The target is a bacterial cystatin domain-containing protein.

Target sequence: MSNNSIPGGWTAFNFDLTPEAKKVFTEAVNLVGVTYTPFAFATQVVAGTNYSFLAKAQTVVPNAQTRVVKLHIYQPPQGQPHITQIIDIQP

Starting nanobody, numbered sequentially along the chain: QLQLVESGGGLVQAGGSMRLSCAASGFTDDDELGWHRQAPGKQRELVAKILDDVIKYDDSVKGRFTISRDNTKNTVYLQMNSLKVEDTAVYYCAAIVFNSGDSKDYWGQGTQVTVSS

The two are predicted to dock like this:
């Protein structure tokens, strides 16, 4: 059906990051030695919101290859979002 | 043309203050801007970042450093107070431009901050 899916279901990936998704990513992602740049996201309604971001990841060293990761970030109804999982996506 | 140019670094005594500036030409208020630092032999680490009303600090600088942004001048600042020797590093201005399907990060050349005891 439309975007009114079953509660707790994931949306499809959206390649246009909304202002809210950008803010969630900015607040939750604290990087030591790796740069993440998101290119798509999906959400799941829970008590709060789960975010799934697809992102390019590059270790901040010379000649590092770009990887693709999935970052899961939980935004509680109150409080700050935080990363719950980072998954390397293999070819 | 998108460009990040840092200024304001130098030598300062422990306990002192310093303000870094970053001219962020071509960036908009929809872009993430921030400061990272890299001490010799260490990985580059986040110091502070800002996007709209969202501000994030690394725990090691919280309460001592303040990031701010002047959109009329396309400039981001880092006010550093109560400086410690451990804050000695090259400080880099950084940005993320969130594009549909092709978000990118940008980095300045860096400015040295040296805190002497």

All structures and outcomes here are computed predictions, and none has been checked by experiment.

## Mutant 1

What does E32Y + D52W, placing aromatic rings in the binder's CDR1 and CDR2, do to the starting design?

The mutant ranks far lower, so the starting design remains the baseline. Originally, Glu32 hydrogen-bonds to target Thr26 and Asp52 forms a salt bridge with target Lys23, both on a helix. The mutant has no reliable predicted placement, and neither substitution can be singled out.

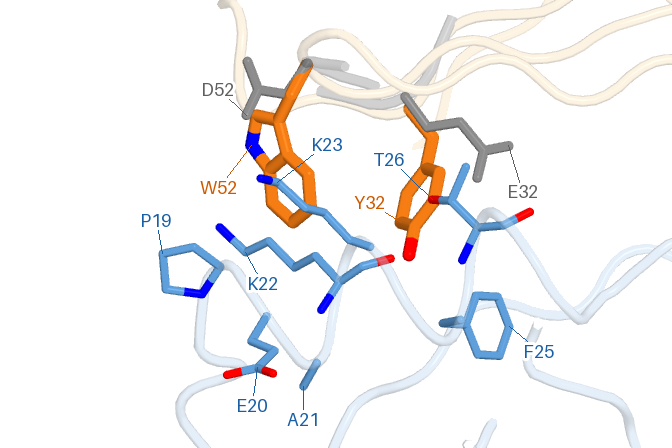
E32Y + D52W overlaid on the earlier pose near target Lys23 and Thr26, with old side chains gray, new ones orange and target residues blue. Here and below, any dashes link polar atoms that lie close in one sampled model; the text follows the consensus of the predictions, so the two can differ.

## Mutant 2

How does I55T + D105Y, in CDR2 and CDR3, fare?

The modelled interaction gets stronger, and this becomes the baseline. Tyr105 lies against target Thr35 and Thr37, as Asp105 did, while Thr55 just grazes target Glu27. The binder's Trp107 also gains contact with Thr35. A broad ring may cover this target strand better than a small acid does, though the pair leaves the credit shared.

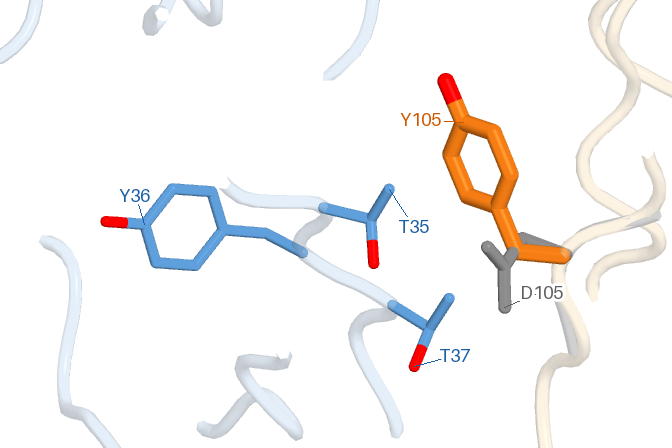
D105Y beside target Thr35, Tyr36 and Thr37.

## Mutant 3

What follows from I50L + D52S, both in CDR2?

The ranking is about level, and the baseline stays. Ser52 gives up the salt bridge and only brushes target Lys23, while Leu50 comes just within reach of target Thr26. That salt bridge appears dispensable, at least in this pairing.

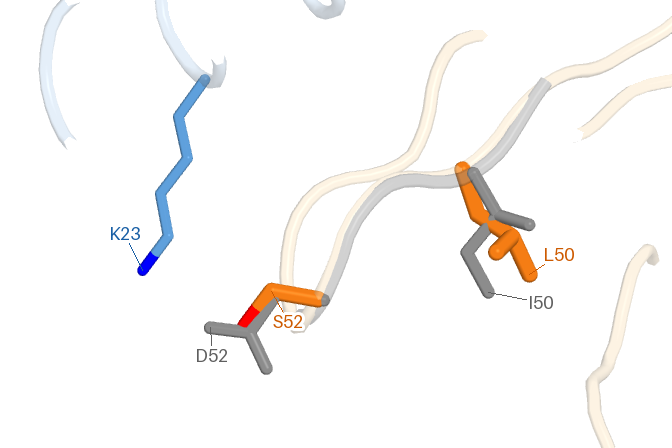
I50L + D52S with target Lys23.

## Mutant 4

What happens with D52W alone?

The modelled interaction gets much weaker. Trp52 rests against target Pro19 and Lys23 without a salt bridge, and binder Leu51 loses its contact with Lys23. Since serine is tolerated at position 52, the ring's bulk is a likelier cause than the missing charge.

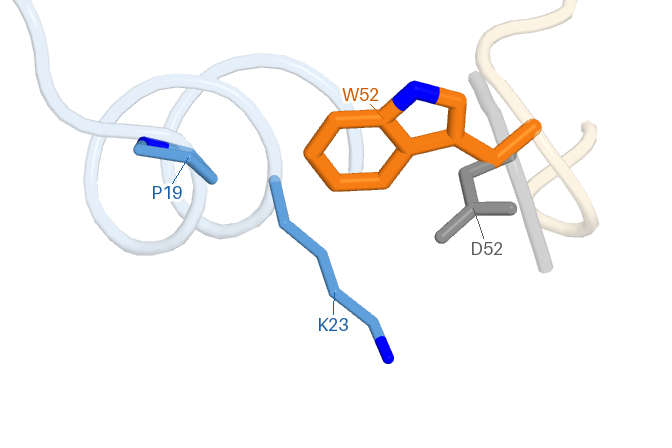
D52W beside target Pro19 and Lys23.

## Mutant 5

How does the design respond to L51Q, a polar substitution in CDR2?

It ranks far lower. Leu51 nestles against Lys22, Lys23 and Thr26 of the target helix, whereas Gln51 yields no dependable complex. Lysines carry long hydrocarbon stems beneath their charged tips, so this patch probably prefers a nonpolar partner.

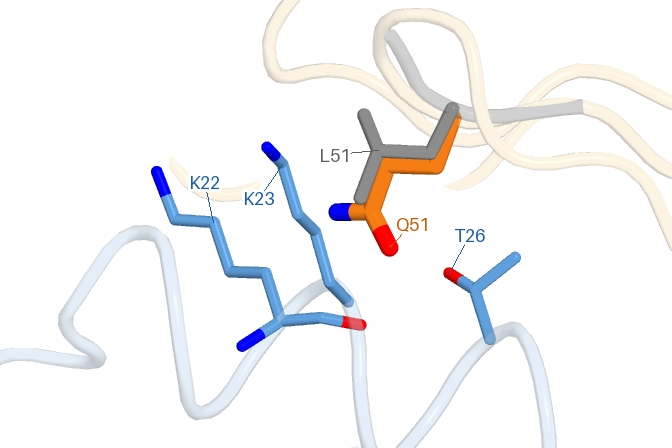
L51Q overlaid on the earlier pose, with target Lys22, Lys23 and Thr26.

## Mutant 6

What comes of D30W + F98S, which adds a ring to CDR1 and removes one from CDR3?

A much weaker modelled interaction results. In the baseline, Asp30 only skims target Lys22, but Phe98 sits among target Leu17, Lys22, Phe25 and Pro38. The mutant cannot be placed with confidence. Losing that largely hydrophobic packing is a plausible cause, although Trp30 may contribute.

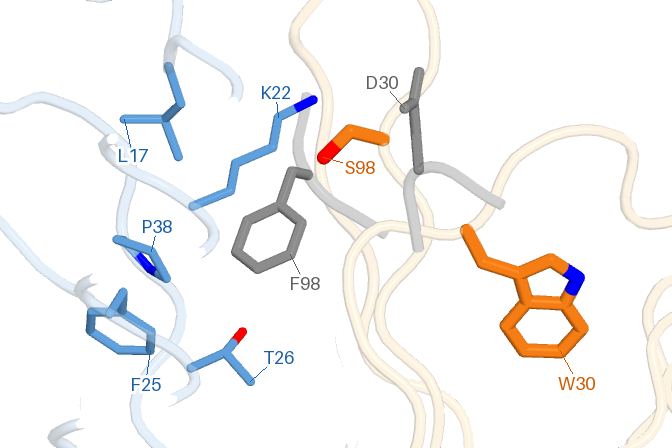
D30W + F98S overlaid on the earlier pose, with target Leu17, Lys22, Phe25 and Pro38.

## Mutant 7

Where does the CDR2 pair D53G + Y57I rank?

It roughly ties with the baseline and is not adopted. Gly53 loses the salt bridge to target Lys23, and position 57 makes no lasting contact either way. A backbone hydrogen bond from binder Ser103 to target Lys56 also disappears. Neither lost contact seems essential here.

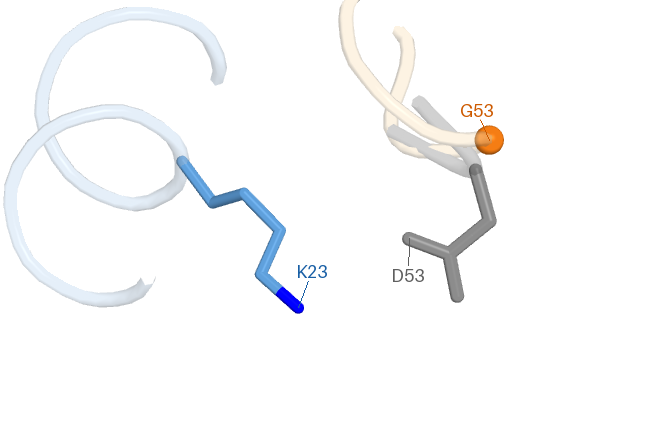
D53G beside target Lys23.

## Mutant 8

What is the effect of Y105E in CDR3?

The modelled interaction gets weaker, so tyrosine stays. Glu105 still touches target Thr35 and Thr37 and even adds a hydrogen bond to Thr35. That bond may not repay the loss of the ring or the cost of drawing a charge away from water.

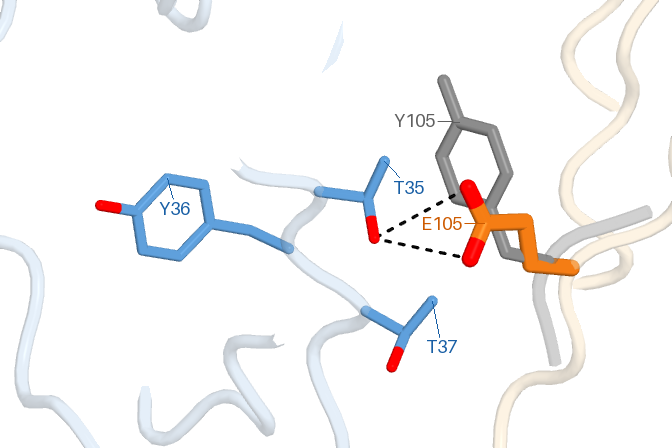
Y105E against target Thr35, Tyr36 and Thr37.

## Mutant 9

How does I96L + Y105D, also in CDR3, compare with the baseline?

It ranks lower. Leu96 settles against target Thr37, where Ile96 only grazed target Phe25 and Tyr36. Asp105 keeps Thr37 but loses target Thr35. The result fits a preference for tyrosine over an acid at 105, though Leu96 could share the blame.

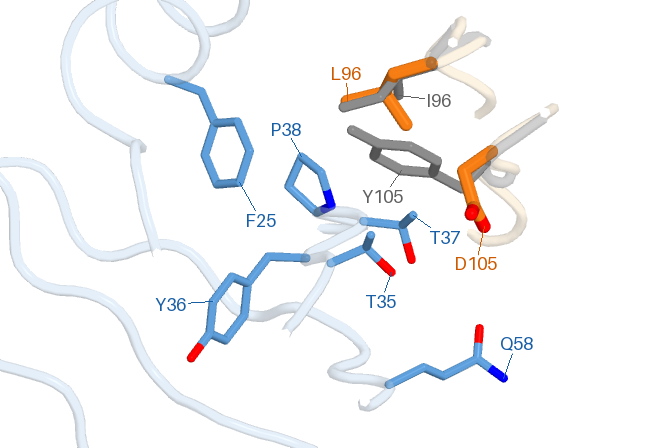
I96L + Y105D with target Phe25, Thr35, Tyr36 and Thr37.

## Mutant 10

What does E32L + V54F do where CDR1 and CDR2 meet the target helix?

The mutant falls far below the baseline. Leu32 touches target Thr26 but cannot keep glutamate's hydrogen bond. Phe54 contacts target Thr26 and Glu27, where valine contacted Lys23 and Glu27, and binder Asp52 loses both its packing and its salt bridge with Lys23. These losses along the helix may add up.

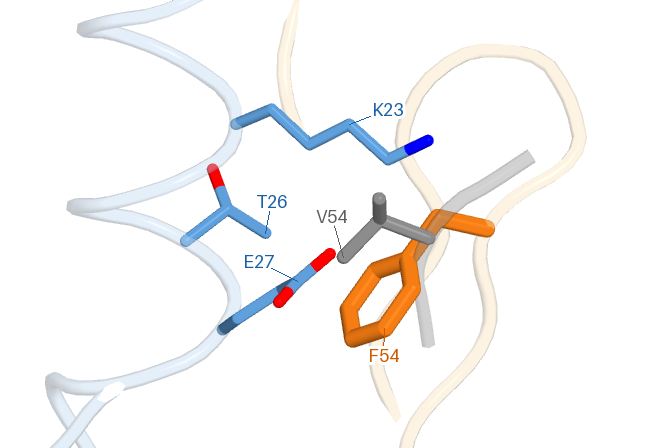
V54F beside target Lys23, Thr26 and Glu27.

## Mutant 11

What happens when K56R exchanges one positive side chain for another in the binder's CDR2?

The mutant ranks higher and becomes the baseline. Arg56 keeps lysine's contact with target Glu27 and adds a hydrogen bond to its backbone, while binder Val54 gains contact with target Thr26. Arginine's guanidinium group offers several hydrogen-bond donors, which probably suit the backbone carbonyls near the helix end.

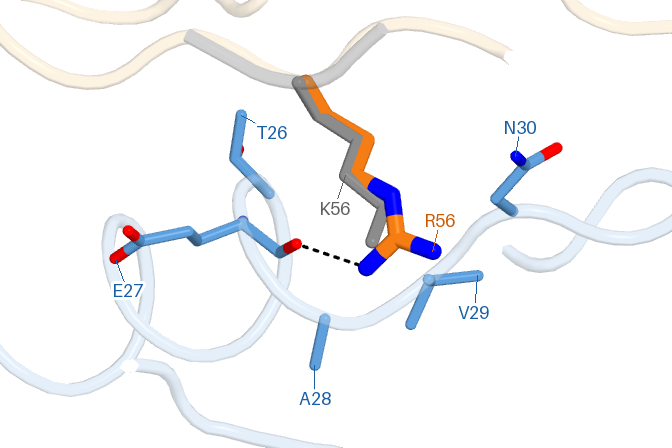
K56R with target residues Thr26 through Asn30.

## Mutant 12

How does I96R, an arginine in CDR3, turn out?

The modelled interaction gets weaker. Ile96 only lightly touches target Phe25, Tyr36 and Thr37, whereas Arg96 presses on Phe25 and hydrogen-bonds to the Tyr36 backbone. The added contacts do not explain the drop, but burying a charge beside nonpolar groups might.

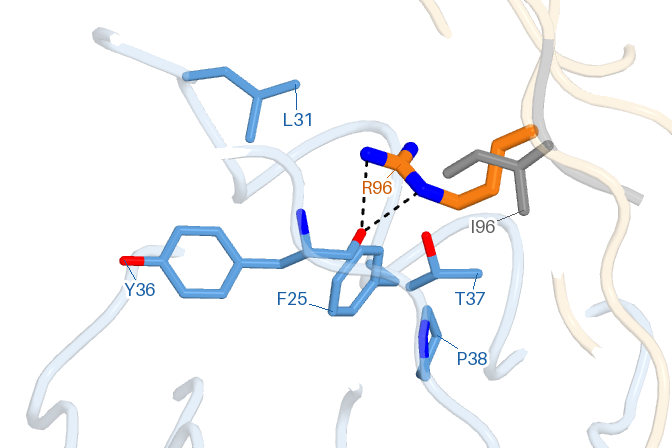
I96R among target Phe25, Leu31, Tyr36, Thr37 and Pro38.

## Mutant 13

What does F98Q, replacing a CDR3 ring with an amide, do?

It makes the modelled interaction far weaker. Phe98 fits against target Leu17, Lys22, Phe25 and Pro38, and with glutamine no trustworthy arrangement emerges. This single substitution points to the ring as a hydrophobic anchor.

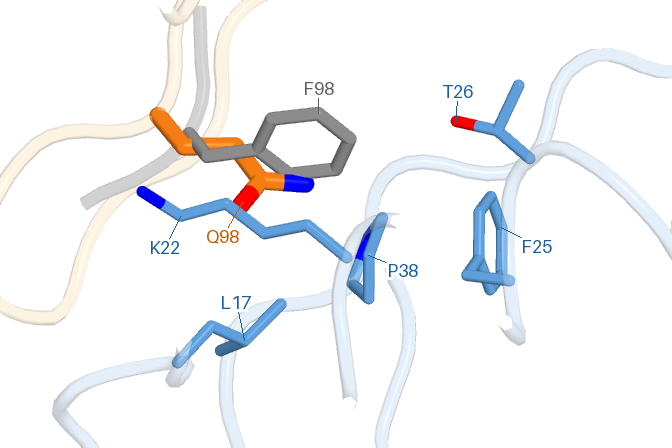
F98Q overlaid on the earlier pose, with target Leu17, Lys22, Phe25 and Pro38.

## Mutant 14

Where does E32L rank by itself?

It comes in lower than the baseline. Leu32 stays against target Thr26 but loses the hydrogen bond, and binder Arg56 no longer lies against target Glu27. The threonine hydroxyl seems to favor a polar partner in CDR1.

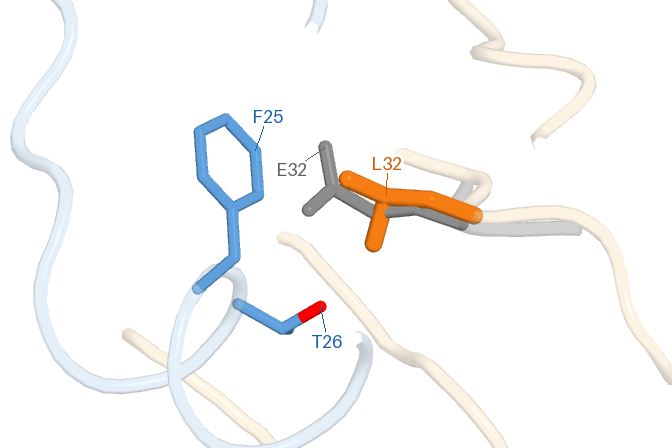
E32L beside target Phe25 and Thr26.

## Mutant 15

What follows when S100P + S103N replaces two CDR3 serines?

The modelled interaction gets stronger, and both substitutions join the baseline. Pro100 lightly touches target Phe15 and Asp16, where serine had no stable contact. Asn103 retains the hydrogen bond to the target's Pro38 backbone, adds contact with Phe39, and bonds to target Lys56 through both backbone and side chain.

Binder Lys49 loses its bond to the target's Thr26 backbone. Asparagine's longer reach may outweigh that loss, and proline may stiffen the loop, but their contributions cannot be separated.

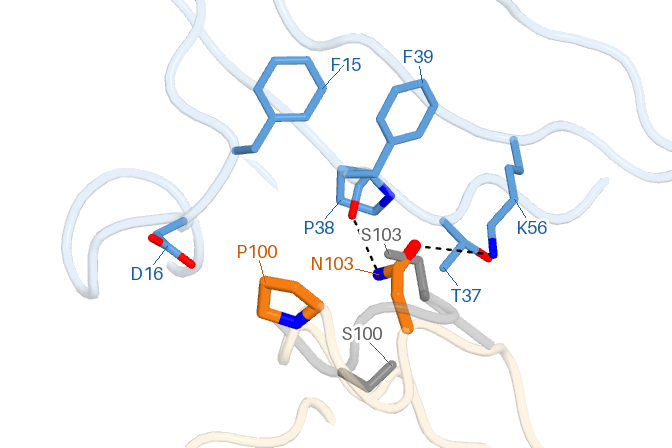
S100P + S103N with target Phe15, Asp16, Pro38, Phe39 and Lys56.

## Mutant 16

How does N103D, turning that amide into an acid, fare?

The mutant ranks lower. Asp103 forms a salt bridge with target Lys56 and still touches Phe39, but asparagine's hydrogen bonds to target Pro38 and Lys56 are gone. A carboxylate cannot donate to a backbone carbonyl as serine and asparagine can, which may matter more than pairing charges.

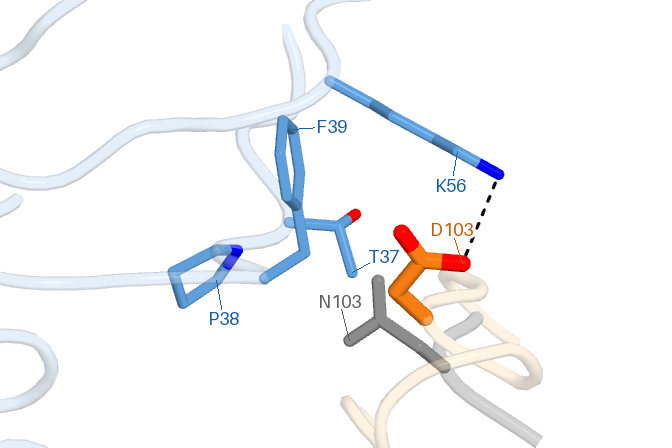
N103D beside target Pro38, Phe39 and Lys56.

## Mutant 17

What is the effect of F98W, a larger ring in CDR3?

The modelled interaction is essentially unchanged, so Phe98 stays. Trp98 keeps the contacts with target Leu17, Lys22 and Pro38 and also reaches Phe25, while binder Asp30 gains a salt bridge with Lys22. The patch appears to accept either ring, with no evident benefit from the extra contacts.

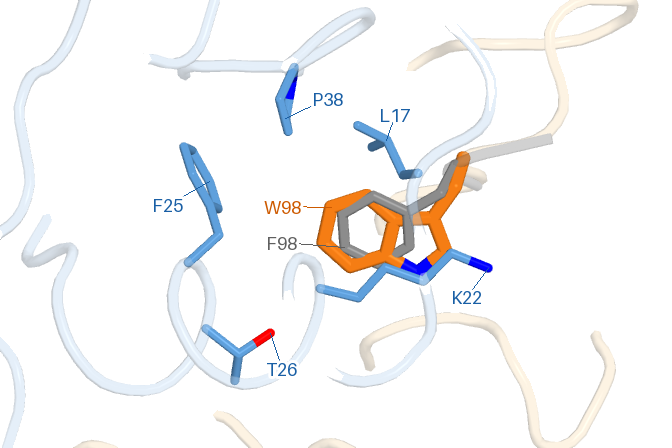
F98W among target Leu17, Lys22, Phe25 and Pro38.

## Mutant 18

What comes of I50M + V54F in CDR2?

The modelled interaction gets weaker. Met50 loses isoleucine's faint contact with target Thr26, while Phe54 touches target Lys23, Thr26 and Glu27, as valine did. Binder Lys49 regains its bond to the Thr26 backbone. However, binder Asp52 loses its packing against Lys23, Asp53 its salt bridge there, and Leu46 its contact with target Leu31. The larger ring may displace its neighbors, but V54F is never tested alone.

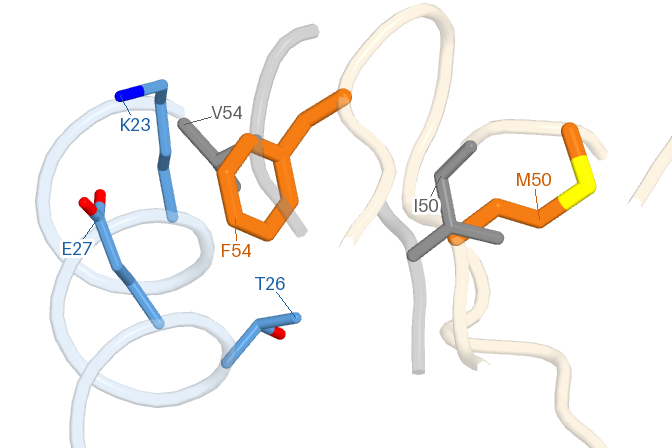
I50M + V54F with target Lys23, Thr26 and Glu27.

## What this target wants

The best design carries I55T + K56R + S100P + S103N + D105Y. It ranks far higher than the start, and its interface is predicted with confidence.

Final sequence: QLQLVESGGGLVQAGGSMRLSCAASGFTDDDELGWHRQAPGKQRELVAKILDDVTRYDDSVKGRFTISRDNTKNTVYLQMNSLKVEDTAVYYCAAIVFNPGDNKYYWGQGTQVTVSS

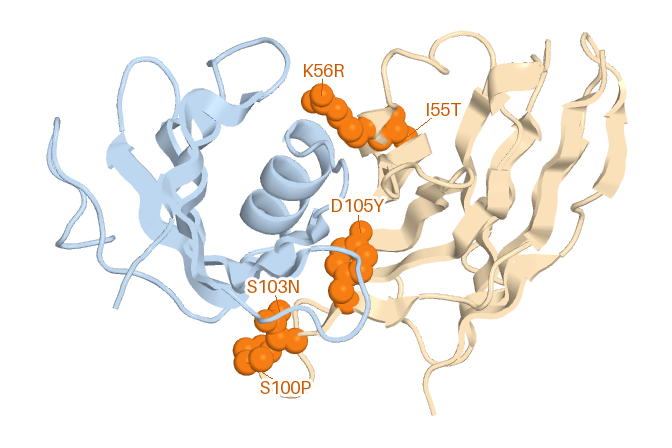
The final complex, with the target pale blue, the binder pale orange and the substituted side chains as orange spheres.

The predictions favor two nonpolar anchors on the binder: Leu51 against the target helix at Lys22, Lys23 and Thr26, and phenylalanine or tryptophan at 98 against target Leu17, Lys22 and Pro38. They also prefer tyrosine to an acid at 105, where the final ring covers target Leu31 and Thr35.

Around these, they favor well-placed hydrogen bonds: Glu32 to target Thr26, Arg56 to the backbone of target Glu27 and Ala28, and Asn103 to target Pro38 and Lys56. Thr55 and Pro100 are carried along without separate evidence of benefit. Framework residues Arg44 and Leu46, never varied, make backbone hydrogen bonds with target Gly33 and Leu31.

The predictions argue against glutamine at either anchor, leucine at 32, tryptophan at 52, arginine at 96 and acids at 103 or 105, and less certainly against phenylalanine at 54. Salt bridges are a poor guide here: either one to target Lys23 can go with little predicted cost, and a new one does not assure a stronger modelled interaction.